Nanobody substitutions against a putative 3-methyladenine DNA glycosylase

The surface this nanobody covers is made of a stretch of helix, strands and neighbouring loops, with charged side chains lying among hydrophobic ones. It belongs to a putative 3-methyladenine DNA glycosylase from Acidobacteriota. All structures and binding effects here are computed, so experiments might show something different.

Target sequence: MKPAPPETHTVRGAIEPLPFQAVERLAPLPRGFYQRDTVQVARELLGKLIVRRVPTGVVVARLVEVEAYLGVEDPACHTFRGRRTRRTETMWGEAGHLYVYFVYGMHHCANVVTRGVGVPEAVLLRGAVVGCGALPPLEAVPGGGDGCLLSGPARLTRALAIDLRHNGMDLTAGAELFLADDGCSLAPGWVQALPRVGVHYAGEAAGWPLRFVVAEERGQGAAARGGAGSPAAAGPSRPGPPAGAGRTPGGGRSRGG

Starting nanobody: EVQLVESGGGVVQPGGSLRLSCAASGFTFRTFFLYWYRQAAGIERELIASIIGPKRIDYVKSVKGRFTISRDNSENTMYLQMNSLRAEDTGLYYCATLAKPPGRRPYYFHWGQGTLVTVSS

The two are predicted to dock like this:
């Protein structure tokens, strides 16, 4: 008789949806927000809200960790050197769409497409705080005392029930999933930049400071909540490898467009 | 200490040129992402040009073809060459970078104090 598996898959700490009215005043970020420099979008996404409507209500989380992927020039990006596959097709499209992929048969990573058509850059959503019984206030980030820290891209997508059905979704439409600004701003000294996680294969690019994290300690020249330690980067999923055979976009151009 | 000091601003007629400099101390530009922003009166600061590594240079549409961002590694200085200046280019110009303070601190976004460019007839 095989022993029962450990209860590591329990719903302990599961996120209960809020009433639909909790997000009534929130509007989706407009297309123009995403049609900008990818690093600027990444930095400004920190402190923004993810709004996920489910049949029984809404789950709201405040972003605390993201990573920028700079497309054809970025060895850590799925679209490095113009690689274009069925999997990455959404990255080549219009900004403001969600790019979701499945990793190692176990979990999903969600990315926000930036720039514009033919420029395959994106921001990976890596971490967020969900508030218990209320919208997560900016002041609770990064403390996590009143909210659930979703550390790592896999935990984030699991908690928000994001999967391949959301790939290509237009985040500006305000449907079942969008990003919103509730008027709270994150002071510049609260934003740390660190190397991206799990991209050691990218050579010098592995050291580029393209992972943006809300700090627990005050940064240089800015007001911040006092505290010990930095937000931890939990063992995140490795970015998925490129699709099997090396495919190139048709026509032999170095960039799709 | 990470410091950024802009210079080269001034008054120029439409169609003229200016070259802005951003001198860095306390770190080496070769290891950081580099940016120029501008801020016109009553408007939020906007990103206009960036270097995001050895091969990635981007410009916003309003300055592309007229402005050139560059750097000189031996002088630890970044530049913005501004040609064909227009009245709407008037504003305070800031350099910025992701830089690491001394010690084991993570990178943070640092700004210079700004240099004023006025384009008027």

Numbering is sequential along each chain and follows no antibody scheme. Residues belong to the nanobody, whose binding loops are CDR1, CDR2 and CDR3, unless marked as the target's. Each step modifies the running best, initially the starting design, and is compared with it.

Step 1. What does R56->K/D58->L in CDR2 do? Result: The predicted effect is negative. In the starting design, R56 forms a salt bridge with target E121 and D58 with target R115, although each also lies near a like charge. The variant cannot be placed reliably, so its contacts are unknown. Leucine cannot form a salt bridge and lysine has less reach than arginine, so either could contribute.

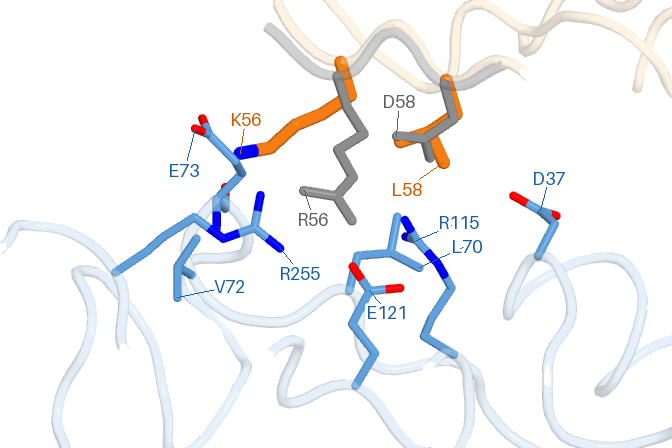
R56->K/D58->L is overlaid on the earlier pose near target D37, R115 and E121, with old side chains gray, new ones orange and target residues blue. Only one of the repeated predictions is pictured each time, with dashes for its possible hydrogen bonds; the description keeps to bonds found in a majority of the models.

Step 2. How does Y35->L/Y107->I fare? Result: This is a much poorer predicted binder. Y35 in CDR1 only grazes target V39, while Y107 in CDR3 rests against target A193 and P209 and makes a backbone hydrogen bond with that alanine. No dependable pose emerges for the variant. Branched aliphatic side chains may fill these spaces less well than flat rings.

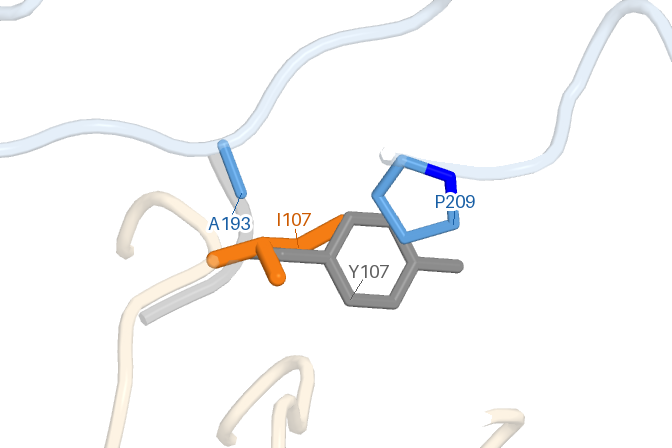
Y107->I is shown with target A193 and P209.

Step 3. What follows from P106->S/F109->Y in CDR3? Result: The predicted effect is strongly negative. P106 originally lies against target Q192 and L194, and F109 against target R43. The new arrangement is uncertain. Serine may loosen a loop that proline stiffens, or the tyrosine hydroxyl may fit badly.

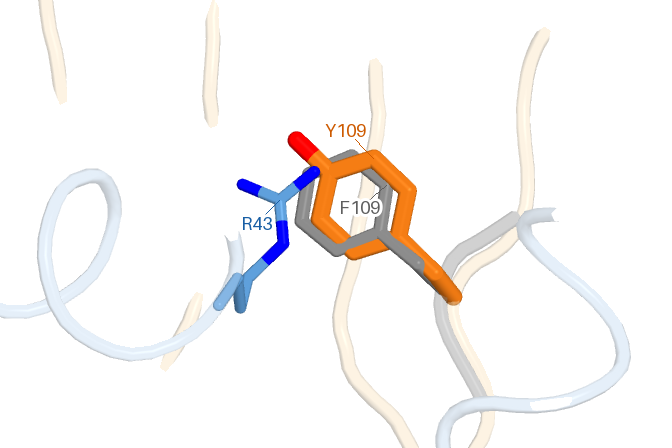
F109->Y is superimposed on the earlier pose beside target R43.

Step 4. What is the effect of G53->I/D58->Y in CDR2? Result: The variant is a far better predicted binder and becomes the running best. Where glycine has no stable contact, I53 nestles against target L70, E73 and W208. Y58 gives up the salt bridge to target R115, but removes a like charge near target D37 and lies against both, as well as target R36. As the pose shifts, framework Y37 gains a hydrogen bond to target Q40 and R56 reaches target L70, while L98 in CDR3 leaves target P209. Added packing plausibly helps, though neither substitution can take sole credit.

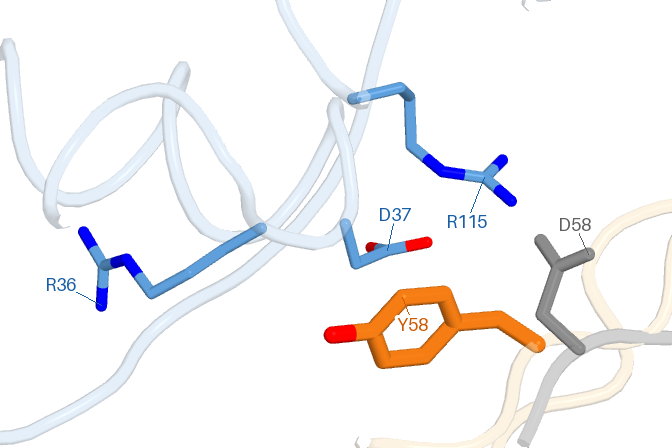
D58->Y appears with target R36, D37 and R115.

Step 5. How does F33->Y/P106->I compare with the running best? Result: It is a far poorer predicted binder. F33 in CDR1 sits against target P209 and L210, and P106 against target Q192 and L194. With no trustworthy pose for the variant, one can only suspect that a hydroxyl suits the nonpolar patch badly or that isoleucine reshapes CDR3.

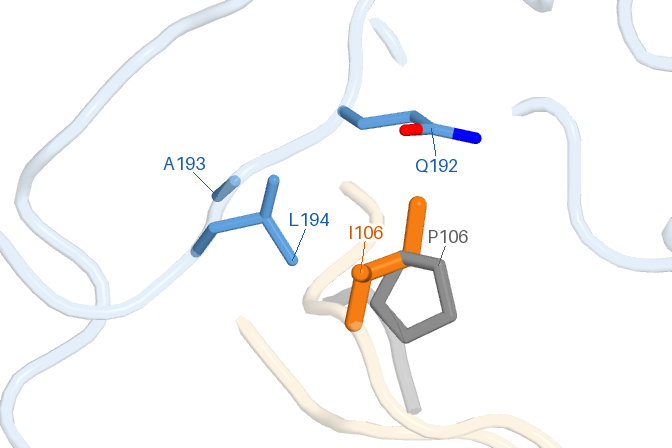
P106->I is overlaid on the earlier pose near target Q192, A193 and L194.

Step 6. What happens with Y108->F/F109->D in CDR3? Result: The predicted effect is large and negative. F108 still touches target Q192 and adds target V191 and G219, but loses tyrosine's hydrogen bond to the glutamine. D109 replaces ring packing on target R43 with salt bridges to target R43 and R253. The nanobody shifts, and Y37 loses its hydrogen bonds to target Q40 and R43. The new charge pairs apparently fail to repay these losses.

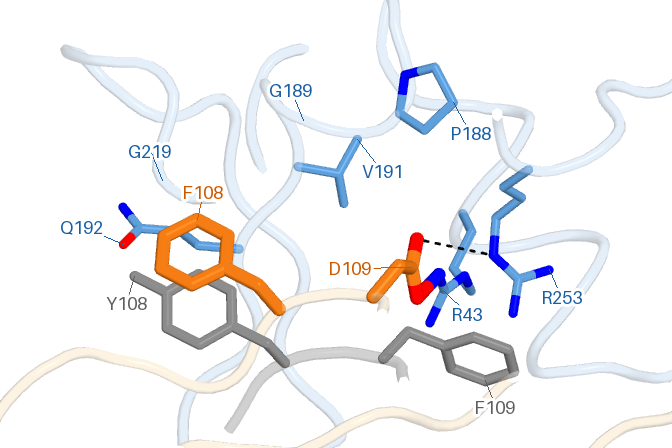
Y108->F/F109->D is shown among target R43, V191, Q192, G219 and R253.

Step 7. What does Y35->F/Y58->H bring? Result: It gives a much poorer predicted binder. F35 makes fuller contact with target V39, but H58 keeps only target D37, losing target R36 and R115. In the altered pose, I53 also parts from target L70. Reduced CDR2 packing may outweigh the added CDR1 contact.

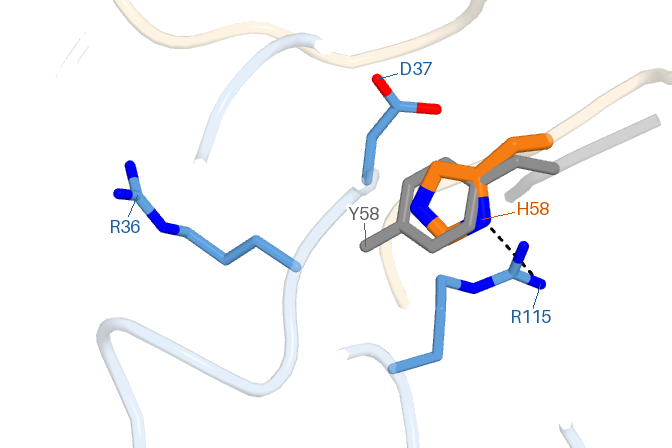
Y58->H is drawn beside target R36, D37 and R115.

Step 8. How does the design respond to R56->H/F109->S? Result: The predicted effect is strongly negative. In the running best, R56 forms salt bridges with target D37 and E121 and touches target L70, while F109 covers target R43. The variant's contacts cannot be assigned. Histidine is shorter and mostly neutral, and serine has little packing surface, so both sites probably suffer.

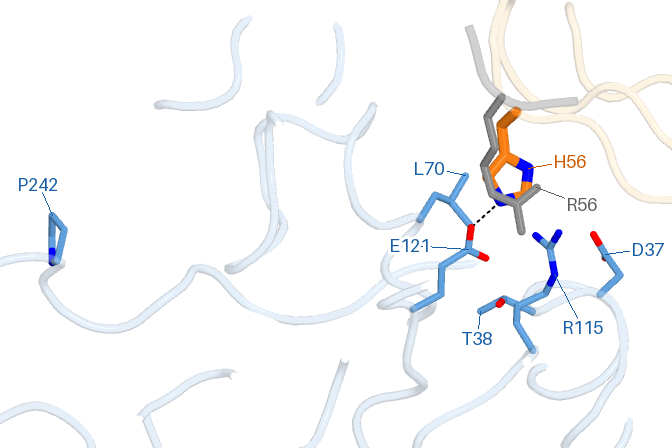
R56->H appears near target D37, L70, R115 and E121.

Step 9. What comes of F32->Y/I53->N? Result: A far poorer predicted binder emerges. F32 in CDR1 merely brushes target W208, whereas I53 fits against target L70, E73 and W208. The variant has no reliable placement, but polar asparagine seems a poor match for the leucine and tryptophan. The new tyrosine could also play a part.

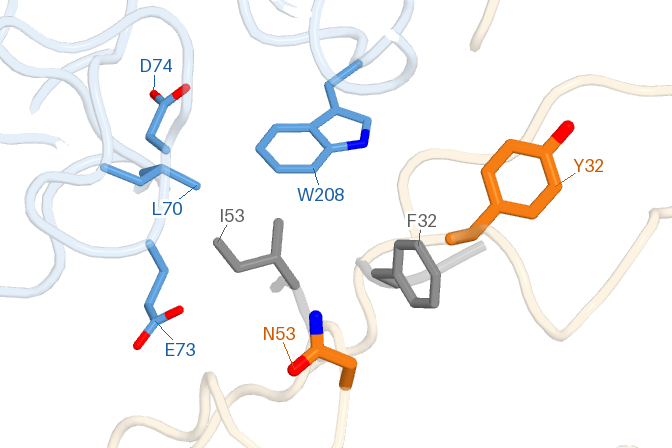
F32->Y/I53->N is laid over the earlier pose with target L70, E73, D74 and W208.

Step 10. What does R104->E/F109->D in CDR3 do? Result: Its predicted effect is strongly negative. Position 104 makes no lasting contact before or after, and D109 trades ring packing for a salt bridge with target R43. The pose moves, bringing R105 against target L194 and near the like charge of target R211, and W111 against target P231. Y37 loses its packing on target Q40 and its hydrogen bond to target R43, and I53 leaves target E73. Charge pairing again seems an inadequate replacement for the ring.

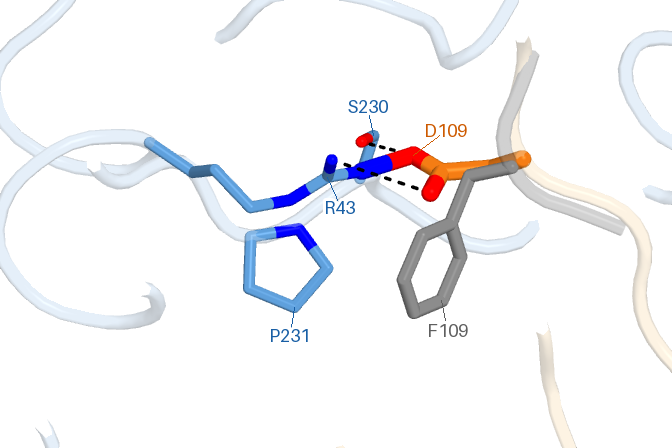
F109->D is shown near target R43, S230 and P231, with the old binder laid onto the new pose.

Step 11. How does K55->R/F109->W turn out? Result: This is a poorer predicted binder. K55 in CDR2 touches target E73, whereas R55 finds no consistent partner. W109 keeps target R43 and adds target V39, but the shifted pose separates I52 from target V39, I53 from target E73 and L98 from target F212. The bulkier ring may gain its contact at the expense of others.

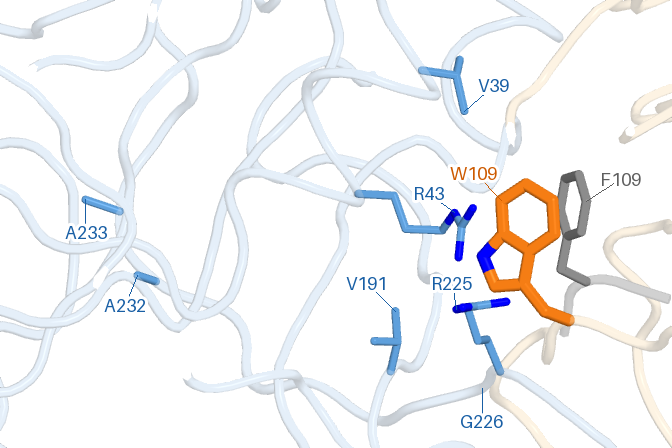
F109->W is drawn with target residues including V39, R43 and V191.

Step 12. What is the outcome of R104->Q/F109->Q? Result: The predicted effect is negative by a wide margin. Position 104 stays unengaged, while Q109 both touches and hydrogen-bonds to target R43. With the change in pose, F32 meets target W208, but framework L47 loses target Q40 and Y58 loses target R36. These modest changes do not readily explain so large a drop.

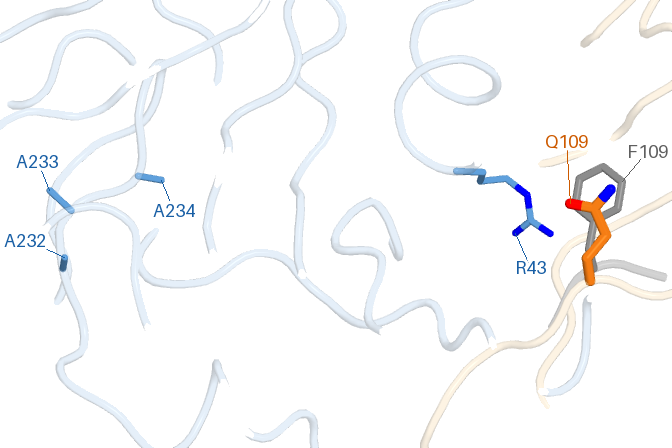
F109->Q appears beside target R43, A232, A233 and A234.

Step 13. What happens with R104->E/Y107->F? Result: The predicted effect is positive, and both substitutions join the running best. Previously without a partner, position 104 now forms a salt bridge with target R225. F107 retains the backbone hydrogen bond to target A193 and the packing against target A193 and P209, suggesting that the hydroxyl is dispensable. The pose shifts and L47 leaves target Q40. The salt bridge may help, but E104 forms none in step 10, and neither substitution is tested alone.

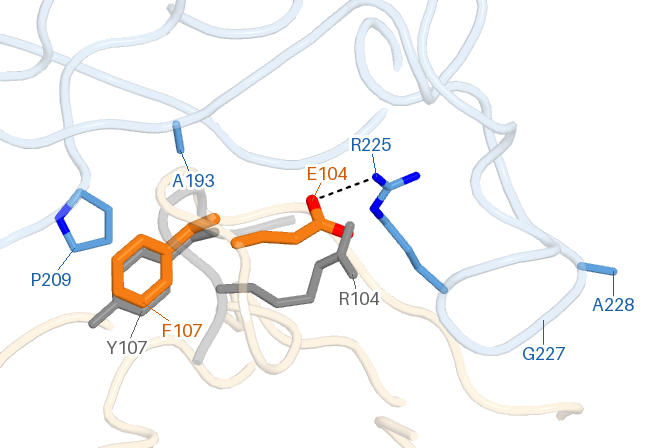
R104->E/Y107->F is shown with target A193, P209 and R225.

Step 14. How does R56->M/F109->W fare? Result: The variant is a much poorer predicted binder, with no dependable pose. Methionine could imitate the packing of R56 against target L70, but cannot make its salt bridges to target D37 and E121. That loss may compound any difficulty in fitting tryptophan beside target R43.

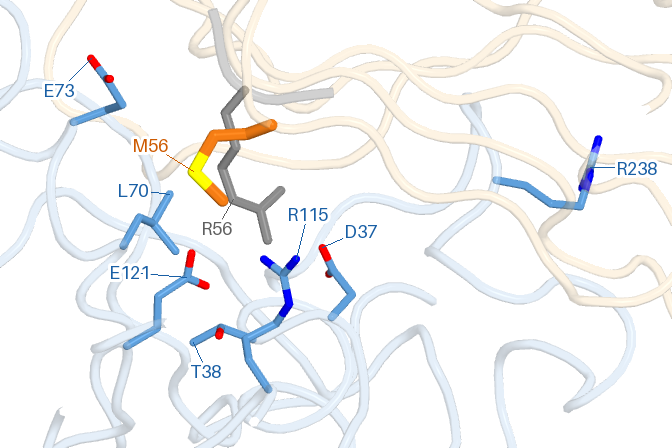
R56->M is drawn among target D37, L70, E73, R115 and E121.

Step 15. What follows from F107->V/F109->I? Result: The predicted effect is strongly negative. The substitutions remove one ring from target A193 and P209 and another from target R43. The new contacts are uncertain, but these smaller side chains, branched close to the backbone, may be unable to cover the same surfaces.

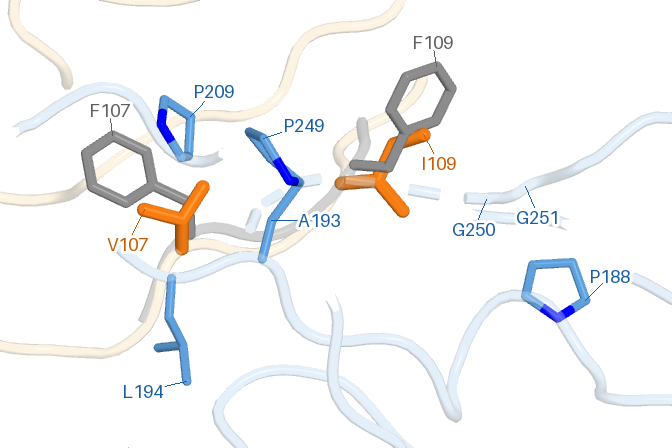
F107->V/F109->I appears with target P188, A193, L194 and P209.

Step 16. What does E104->D/F109->W do? Result: It makes a far poorer predicted binder. D104 lacks the salt bridge to target R225, perhaps because it is shorter, while W109 stays against target R43. As the nanobody moves, L98 gains target P209 but loses target F212, I52 leaves target V39, and Y37 loses its hydrogen bond to target Q40. The I52 and L98 losses echo step 11, hinting that tryptophan disturbs the fit.

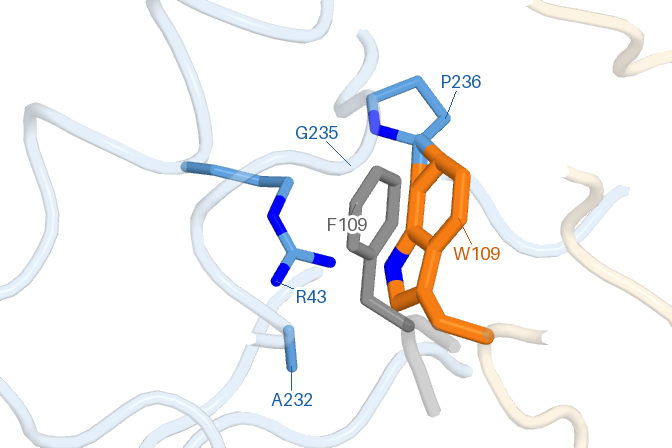
F109->W is shown near target R43, A232, G235 and P236.

Step 17. What is the effect of F32->A/Y58->D? Result: The variant is a better predicted binder and becomes the running best. Position 32 has no stable contact in either form. D58 exchanges tyrosine's packing for the original salt bridge to target R115, despite the nearby like charge of target D37. In the new pose, R56 swaps its salt bridge with target D37 for one with target E73 and hydrogen-bonds to the backbone of target L70. L98 regains target P209, while I52 loses target V39 and I53 loses target E73. The rearranged polar network may account for the gain, though alanine's share is unknown.

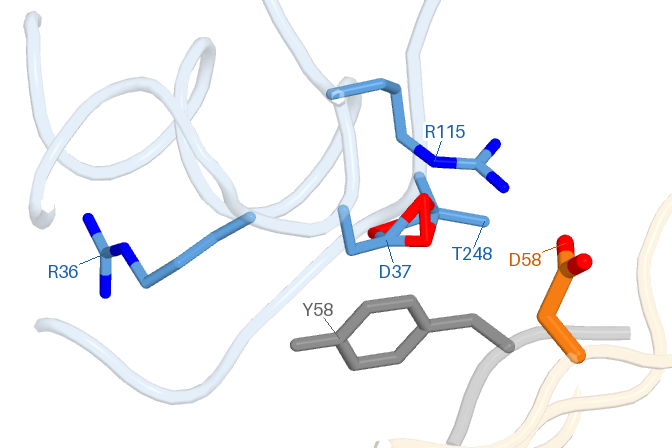
Y58->D is drawn with target R36, D37 and R115.

The overall best is the design from step 17, which differs from the start by F32->A/G53->I/R104->E/Y107->F. It is a far better predicted binder than the start, with a confidently modelled interface.

Final nanobody: EVQLVESGGGVVQPGGSLRLSCAASGFTFRTAFLYWYRQAAGIERELIASIIIPKRIDYVKSVKGRFTISRDNSENTMYLQMNSLRAEDTGLYYCATLAKPPGERPFYFHWGQGTLVTVSS

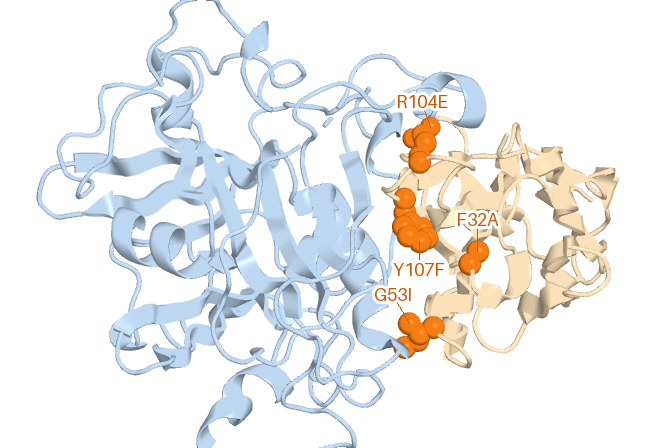
The whole final complex shows the target in pale blue and the binder in pale orange, with side chains that differ from the start as orange spheres.

Against this target, the predictions favor a CDR3 rich in rings and nonpolar surface. L98 lies against target A193, P209 and F212, and P106 against target Q192 and L194. An aromatic residue at 107 covers target A193 and P209, Y108 hydrogen-bonds to target Q192, and F109 rests on target R43. Outside that loop, F33 meets target L210, and framework Y37 and L47 meet target Q40 and D37. Glutamate at 104 is accepted, though its salt bridge is not a steady feature of the final complex.

In CDR2, the predictions favor hydrophobic I53 against target L70 and W208, P54 beside that tryptophan, and a long, positive R56 reaching target E73 and E121. Position 58 can engage target R115 with either aspartate or tyrosine, depending on context, and position 32 in CDR1 needs no ring.

The predictions argue most consistently against replacing F109, even with a residue that offers target R43 a salt bridge or hydrogen bond. They also disfavor designs that lose R56 or P106, make position 53 polar, or put an aliphatic side chain at 107. Because the substitutions all come in pairs, these preferences for individual positions remain inferences.